The site on S-protein homolog 30, from Brassicaceae, poses a problem of mixed chemistry. It is built largely from loops, with a few stretches of strand, and it places aliphatic and aromatic side chains among arginines, lysines and exposed backbone groups. A binder has to cover the greasy parts while leaving the polar groups with either a partner or access to water.

Target sequence: MLVTITCFGLNQACIKNHVVILNLLAPGRILEYHCYSNVDDLGVKRLDFNATPFTIKFHDEIPNLTKWNCILRQGPNNSMEYSYDVEVYKAGPRLIPRCGQLRAWAARIDGIYFARKYNTPLKRVLFWNK

Starting design, an 85-residue minibinder: DMKEEQEGNMAFMRNIIKKMGKGLLSEKKNKKLAKELEKMDFDELEKELNKYEKKMKKKAEKILKEKGLEALKKEAAKIGFTLHV

All structures and outcomes here are computed, so every verdict on binding reflects the scoring of a modelled interface and none comes from an experiment. The binder meets the target mainly through helix 1, helix 3 and a short C-terminal strand. Each mutant is compared with the baseline, meaning the best design so far.

## Mutant 1: p.Met2Leu

The edit p.Met2Leu scores level with the baseline and is not kept. Met2, at the start of binder helix 1, rests against the target's Leu102 and Tyr118, and leucine reaches the same pair. Both side chains are hydrophobic and similar in size, so this contact seems to have no special need for methionine's sulfur or flexibility.

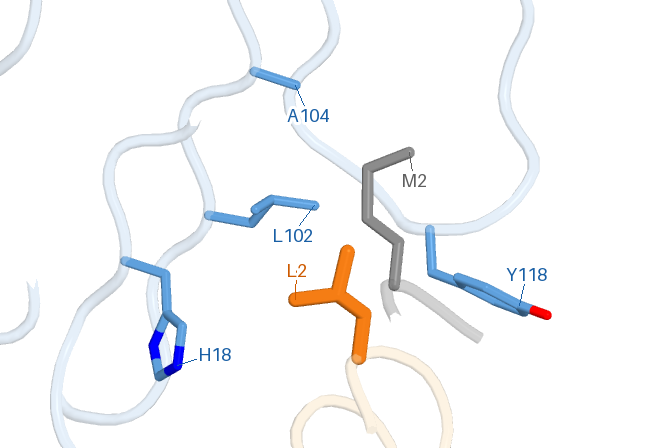
The p.Met2Leu edit, with the old side chain in gray, the new one in orange, and target residues His18, Leu102, Ala104 and Tyr118 in blue. The close-ups each come from a single predicted structure, whose polar contacts are dashed; some don't hold up in repeat predictions, and the text doesn't count them.

## Mutant 2: p.Gln6His

With p.Gln6His the design scores about the same, and glutamine stays. In helix 1, Gln6 lies against the target's Tyr118 and hydrogen bonds to its backbone. Histidine keeps the packing but drops the hydrogen bond. Either that bond contributes little, or contact from the histidine ring makes up for it.

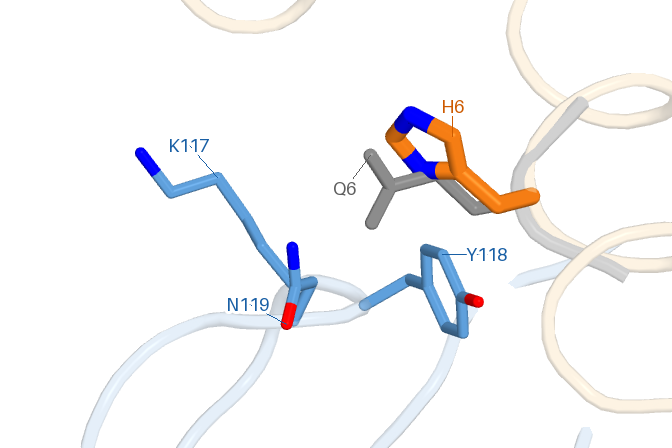
The p.Gln6His edit beside target residues Lys117, Tyr118 and Asn119.

## Mutant 3: p.Phe12Trp

The p.Phe12Trp mutant scores above the baseline and replaces it. Phe12, in helix 1, touches the target's Leu10, Cys14 and Cys99. Tryptophan keeps Cys99 and trades the others for Ile96 and Arg98, while binder Leu64 loses its contact with target Ile5. The larger indole probably covers this target loop better, as its broad face suits both an aliphatic side chain and the long flank of an arginine.

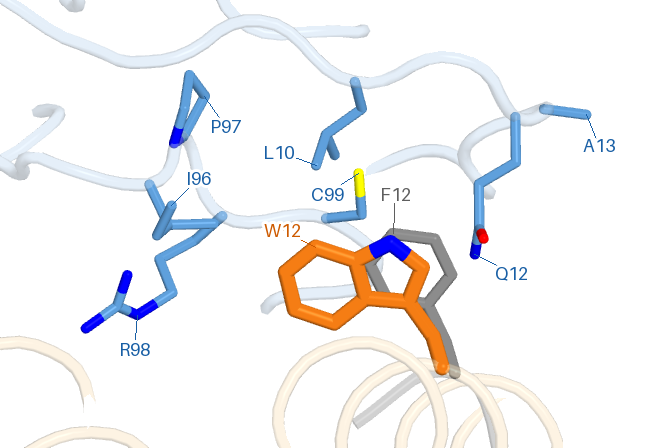
The p.Phe12Trp edit among target residues including Leu10, Ile96, Arg98 and Cys99.

## Mutant 4: p.Trp12Thr

At the same position, p.Trp12Thr scores below the new baseline, so tryptophan remains. Where the indole spans the target's Ile96, Arg98 and Cys99, threonine reaches only Cys99. Binder Leu64 regains target Ile5, but the start of helix 1 loosens: Met2, Lys3 and Glu5 lose contacts with target Leu102, Tyr118 and His18, respectively. A large side chain here may help to seat the helix.

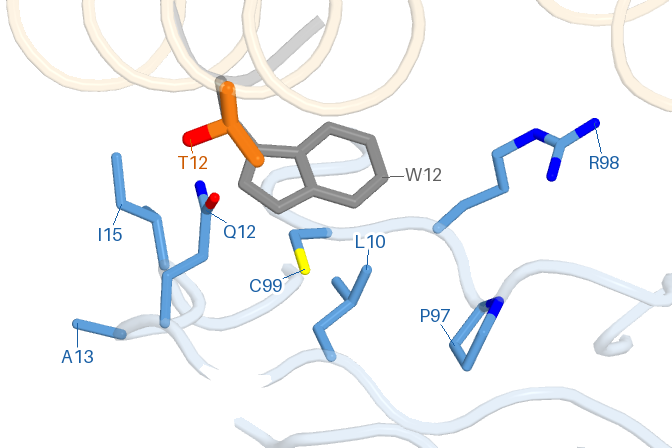
The p.Trp12Thr edit, with target residues including Leu10, Pro97, Arg98 and Cys99.

## Mutant 5: p.Asn50Ser

The edit p.Asn50Ser scores below the baseline and is dropped. From helix 3, Asn50 hydrogen bonds to the target's Arg94 and Arg98, whereas serine only grazes Arg98. Serine can also accept hydrogen bonds, but it is probably too short to meet these guanidinium groups as the amide does. The contact between binder Leu64 and target Ile5 returns without making up the difference.

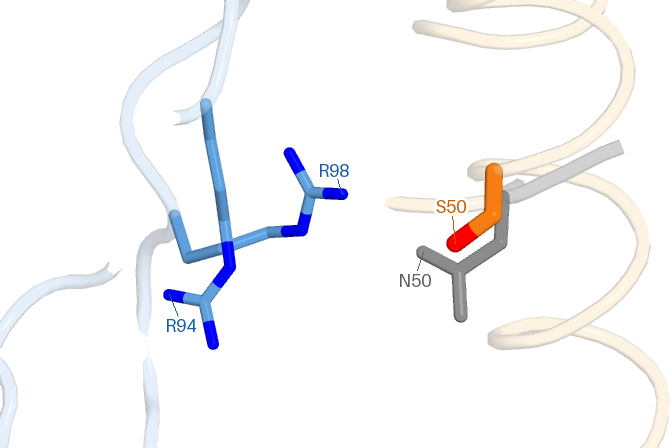
The p.Asn50Ser edit with target residues Arg94 and Arg98.

## Mutant 6: p.Glu46Gln

Making p.Glu46Gln puts the score below the baseline, and glutamate is retained. Glu46, also in helix 3, forms a salt bridge with the target's Arg116. Glutamine has nearly the same shape but no charge, and it hydrogen bonds to target Gln101 instead. Since size hardly changes, the comparison suggests that the charge pairing is what matters.

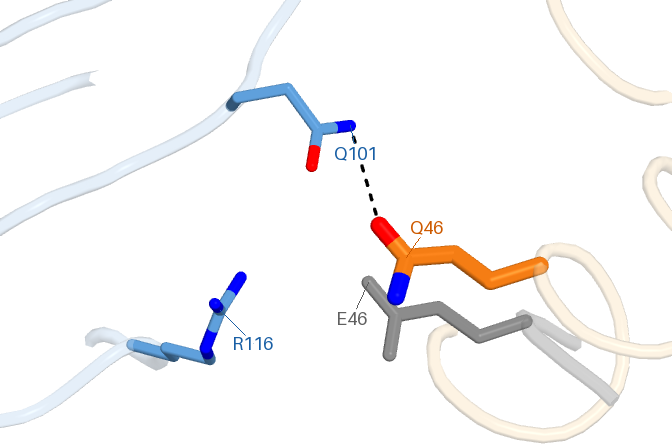
The p.Glu46Gln edit near target residues Gln101 and Arg116.

## Mutant 7: p.Trp12Val

The p.Trp12Val mutant scores below the baseline and is set aside. Valine touches the target's Ile15 and Cys99 but gives up Ile96 and Arg98. Binder Met2, Lys3 and Met56 also come away from target Leu102, Tyr118 and Leu95, respectively. There are gains, with binder Leu64 meeting target Ile5 and binder Gly80 forming a backbone hydrogen bond to target Asn11, but they do not compensate. Hydrophobicity without the reach of the indole appears insufficient.

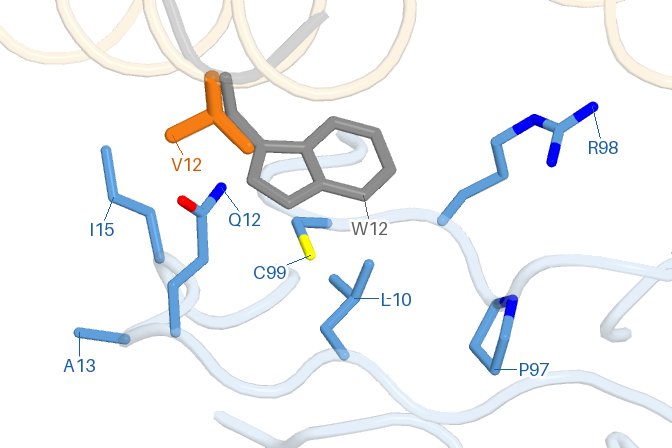
The p.Trp12Val edit among target residues including Ile15, Arg98 and Cys99.

## Mutant 8: p.Gln6Tyr

The score for p.Gln6Tyr is on a par with the baseline, which stays unchanged. Like histidine, tyrosine sits against the target's Tyr118 without glutamine's hydrogen bond to the backbone. Binder position 6 therefore looks tolerant, at least among side chains that keep this packing.

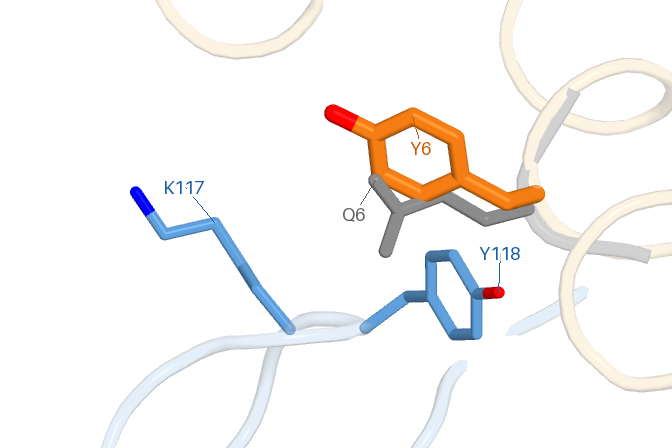
The p.Gln6Tyr edit beside target residues Lys117 and Tyr118.

## Mutant 9: p.Ile16Thr

With p.Ile16Thr the design scores above the baseline, and the edit is carried forward alongside Trp12. Ile16, a helical turn beyond the tryptophan, contacts the target's Leu10 and Ile96, while threonine keeps only Leu10. Elsewhere, a hydrogen bond forms between the backbones of binder Gly80 and target Asn11. The local contacts do not explain the improvement, though a smaller, more polar neighbour might let the bulky indole and the nearby loops settle more easily.

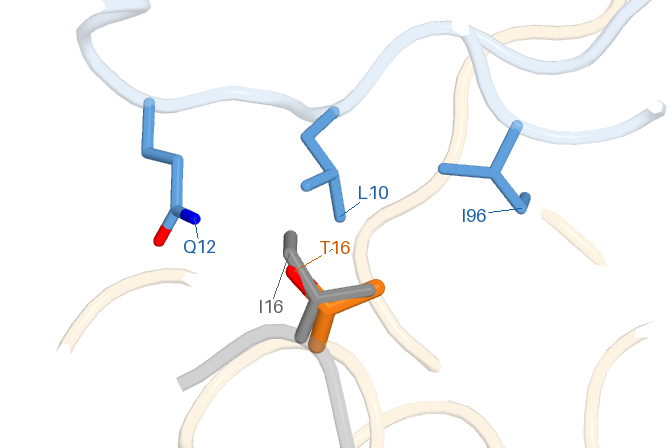
The p.Ile16Thr edit with target residues Leu10, Gln12 and Ile96.

## Mutant 10: p.Asp43Leu

The edit p.Asp43Leu scores far below the baseline and is discarded. Asp43, in helix 3, makes a salt bridge with the target's Lys117, and leucine finds no lasting partner on the target. Binder Met2 and Lys3 lose their respective contacts with target Leu102 and Tyr118, although binder His84 picks up target Phe8. A hydrocarbon side chain cannot balance a lysine's charge. Because Lys117 adjoins Tyr118, the bridge may also steady the loop that helix 1 leans on, which could explain the size of the drop.

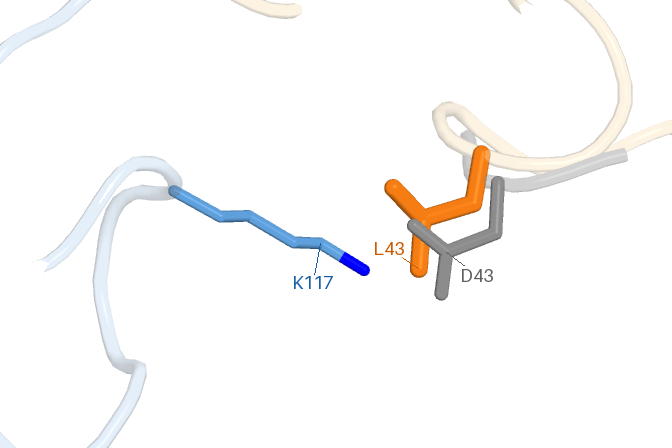
The p.Asp43Leu edit and target residue Lys117.

## Mutant 11: p.Leu83Met

The p.Leu83Met mutant scores much like the baseline and is not adopted. In the binder's strand, Leu83 touches the target's Ile5 and Phe8, while methionine touches only Phe8. Losing Ile5 carries no evident cost, which suggests that this position does not depend on it.

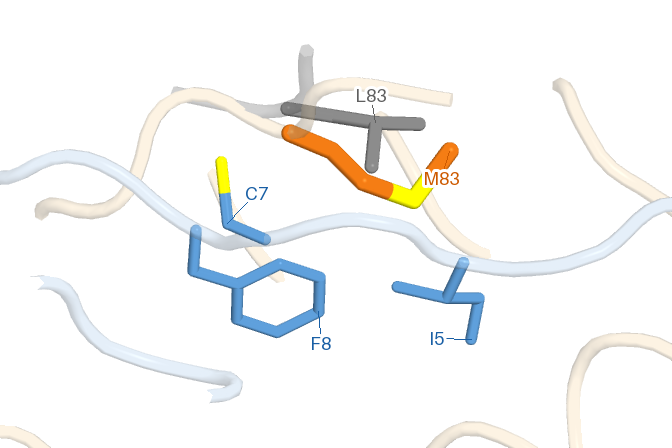
The p.Leu83Met edit alongside target residues Ile5, Cys7 and Phe8.

## Mutant 12: p.Lys3Glu

Reversing a charge with p.Lys3Glu scores below the baseline, so lysine stays. Lys3, in helix 1, lies against the target's Tyr118. Glutamate merely brushes target Asn119, and the neighbouring binder Met2 loses target Leu102. Lysine's run of methylene groups can rest on an aromatic ring, and a shorter chain ending in a carboxylate is probably less suited to that role. This edit alone cannot separate charge from packing.

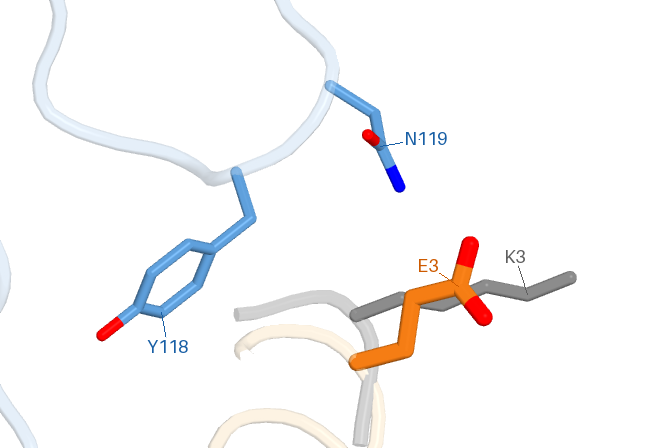
The p.Lys3Glu edit near target residues Tyr118 and Asn119.

## Mutant 13: p.Trp12Asn

With p.Trp12Asn the score falls below the baseline, and tryptophan is kept. In the current baseline, Trp12 contacts the target's Leu10, Gln12, Ile96, Arg98 and Cys99. Asparagine exchanges all of this for a hydrogen bond to the backbone of target Ala13. Binder Asn15 also loses its hydrogen bond to target Gln12 and binder Leu83 leaves target Ile5, while binder His84 gains target Ile62. As with threonine and valine, the likely cost is the surface that a small side chain leaves uncovered.

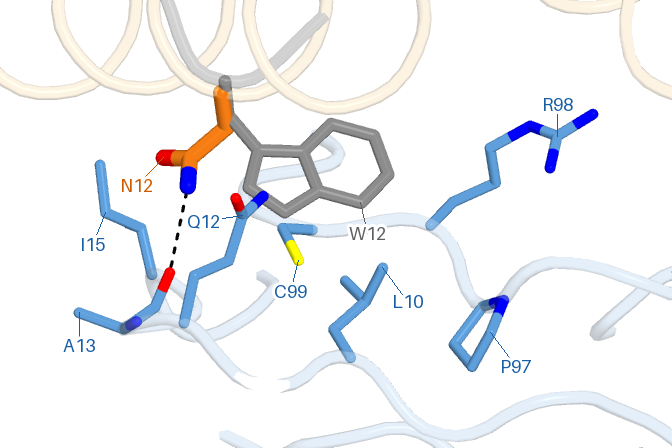
The p.Trp12Asn edit among target residues including Leu10, Gln12, Ala13, Arg98 and Cys99.

## Mutant 14: p.Glu5Val

The edit p.Glu5Val scores above the baseline and joins Trp12 and Thr16. Glu5, in helix 1, rests on the target's His18, and valine keeps that contact while adding Gly100. A compact nonpolar group plausibly fits against a ring and a glycine backbone without the cost of stripping water from a carboxylate.

Farther along the helix, Thr16 gains a hydrogen bond to target Gln12 as Asn15 loses its own, and Lys19 bonds to the backbone of target Asn11. Binder Val85 parts from target Val3. Some of the benefit could therefore be indirect.

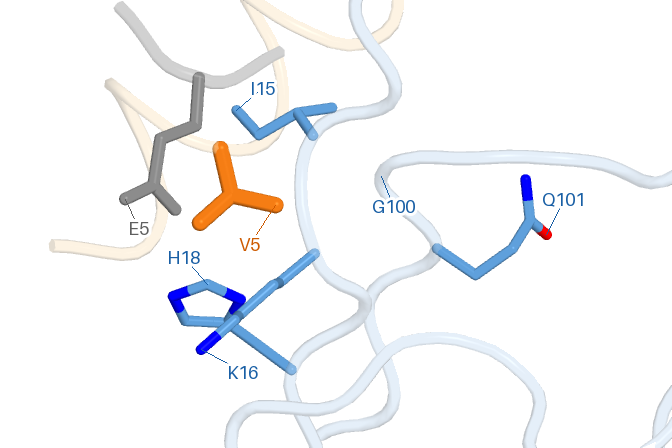
The p.Glu5Val edit with target residues Ile15, Lys16, His18, Gly100 and Gln101.

## Mutant 15: p.Leu83Val

The p.Leu83Val mutant scores above the baseline and takes its place. In this background, both leucine and valine contact only the target's Phe8. Binder Val85 recovers target Val3, while binder Lys19 loses its bond to target Asn11 and binder Ala76 leaves Phe8. The contacts give no clear explanation. One possibility is that beta-branched valine favors a strand conformation more than leucine or methionine does, helping this segment lie along the target's strand.

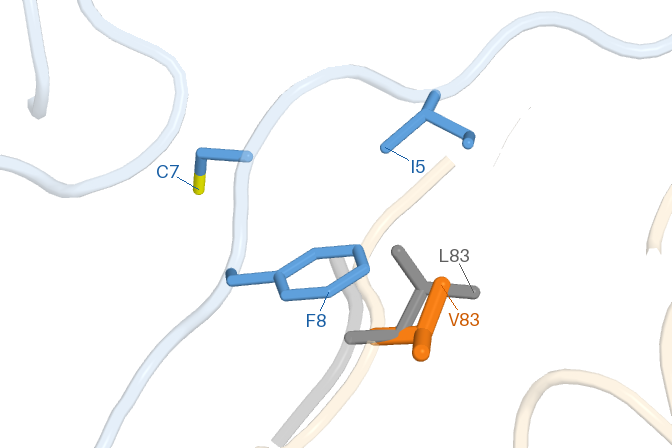
The p.Leu83Val edit alongside target residues Ile5, Cys7 and Phe8.

## Mutant 16: p.Lys3Leu

The edit p.Lys3Leu scores about even with the baseline and is not carried forward. Leucine sits on the target's Tyr118 as lysine does. Elsewhere, binder Trp12 gains target Pro97 and binder Met2 loses Tyr118. Taken with the glutamate result, this suggests that position 3 needs nonpolar contact with the tyrosine more than a positive charge.

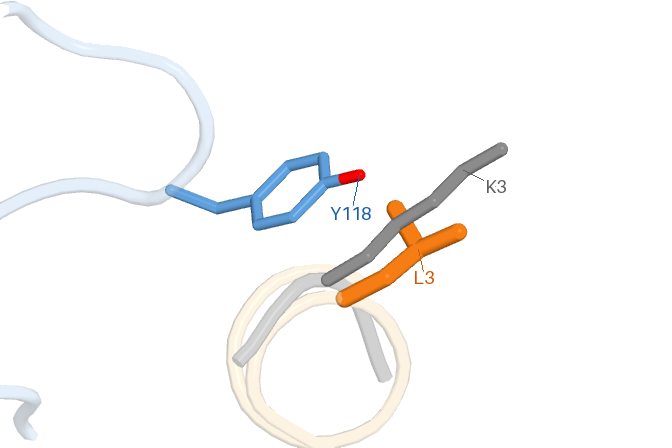
The p.Lys3Leu edit and target residue Tyr118.

## The best design and what the predictions favor

The best design combines p.Glu5Val, p.Phe12Trp, p.Ile16Thr and p.Leu83Val. It scores far above the starting design, and its interface is predicted with confidence.

Final sequence: DMKEVQEGNMAWMRNTIKKMGKGLLSEKKNKKLAKELEKMDFDELEKELNKYEKKMKKKAEKILKEKGLEALKKEAAKIGFTVHV

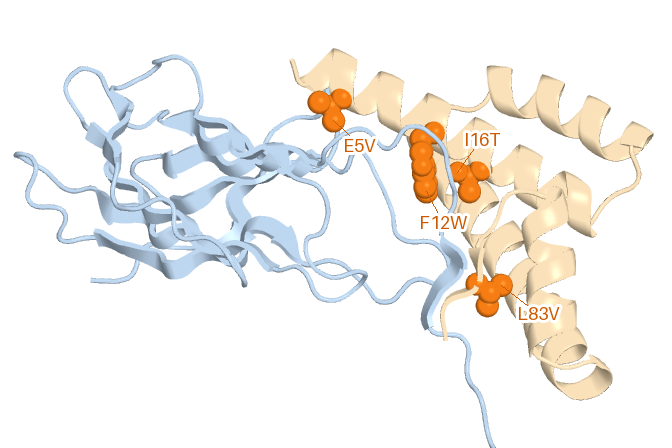
The whole final complex, with the target in pale blue, the binder in pale orange and the side chains that differ from the start as orange spheres.

On helix 1, the predictions favor a large aromatic at position 12, where tryptophan spans the target loops carrying Leu10 and Ile96 to Cys99. Compact residues suit the positions on either side, with valine preferred at 5 and threonine at 16. Binder positions 2, 3 and 6 allow some variety among side chains that stay against target Tyr118.

On helix 3, the models favor polar partners for the target's basic residues: Asp43 for Lys117, Glu46 for Arg116, and Asn50 for Arg94 and Arg98. Binder Glu53 also pairs with target Arg98, though no mutant tests it. In the binder's strand, valine is preferred at 83, against target Phe8, while the flanking Thr82 and His84 make backbone hydrogen bonds to the target's strand.

For predicted binding, the things to avoid are a small residue at binder position 12, glutamate at 3, a shortened side chain at 50 and a neutral one at 46. The costliest change tried is replacing the aspartate at 43 with a hydrophobic residue.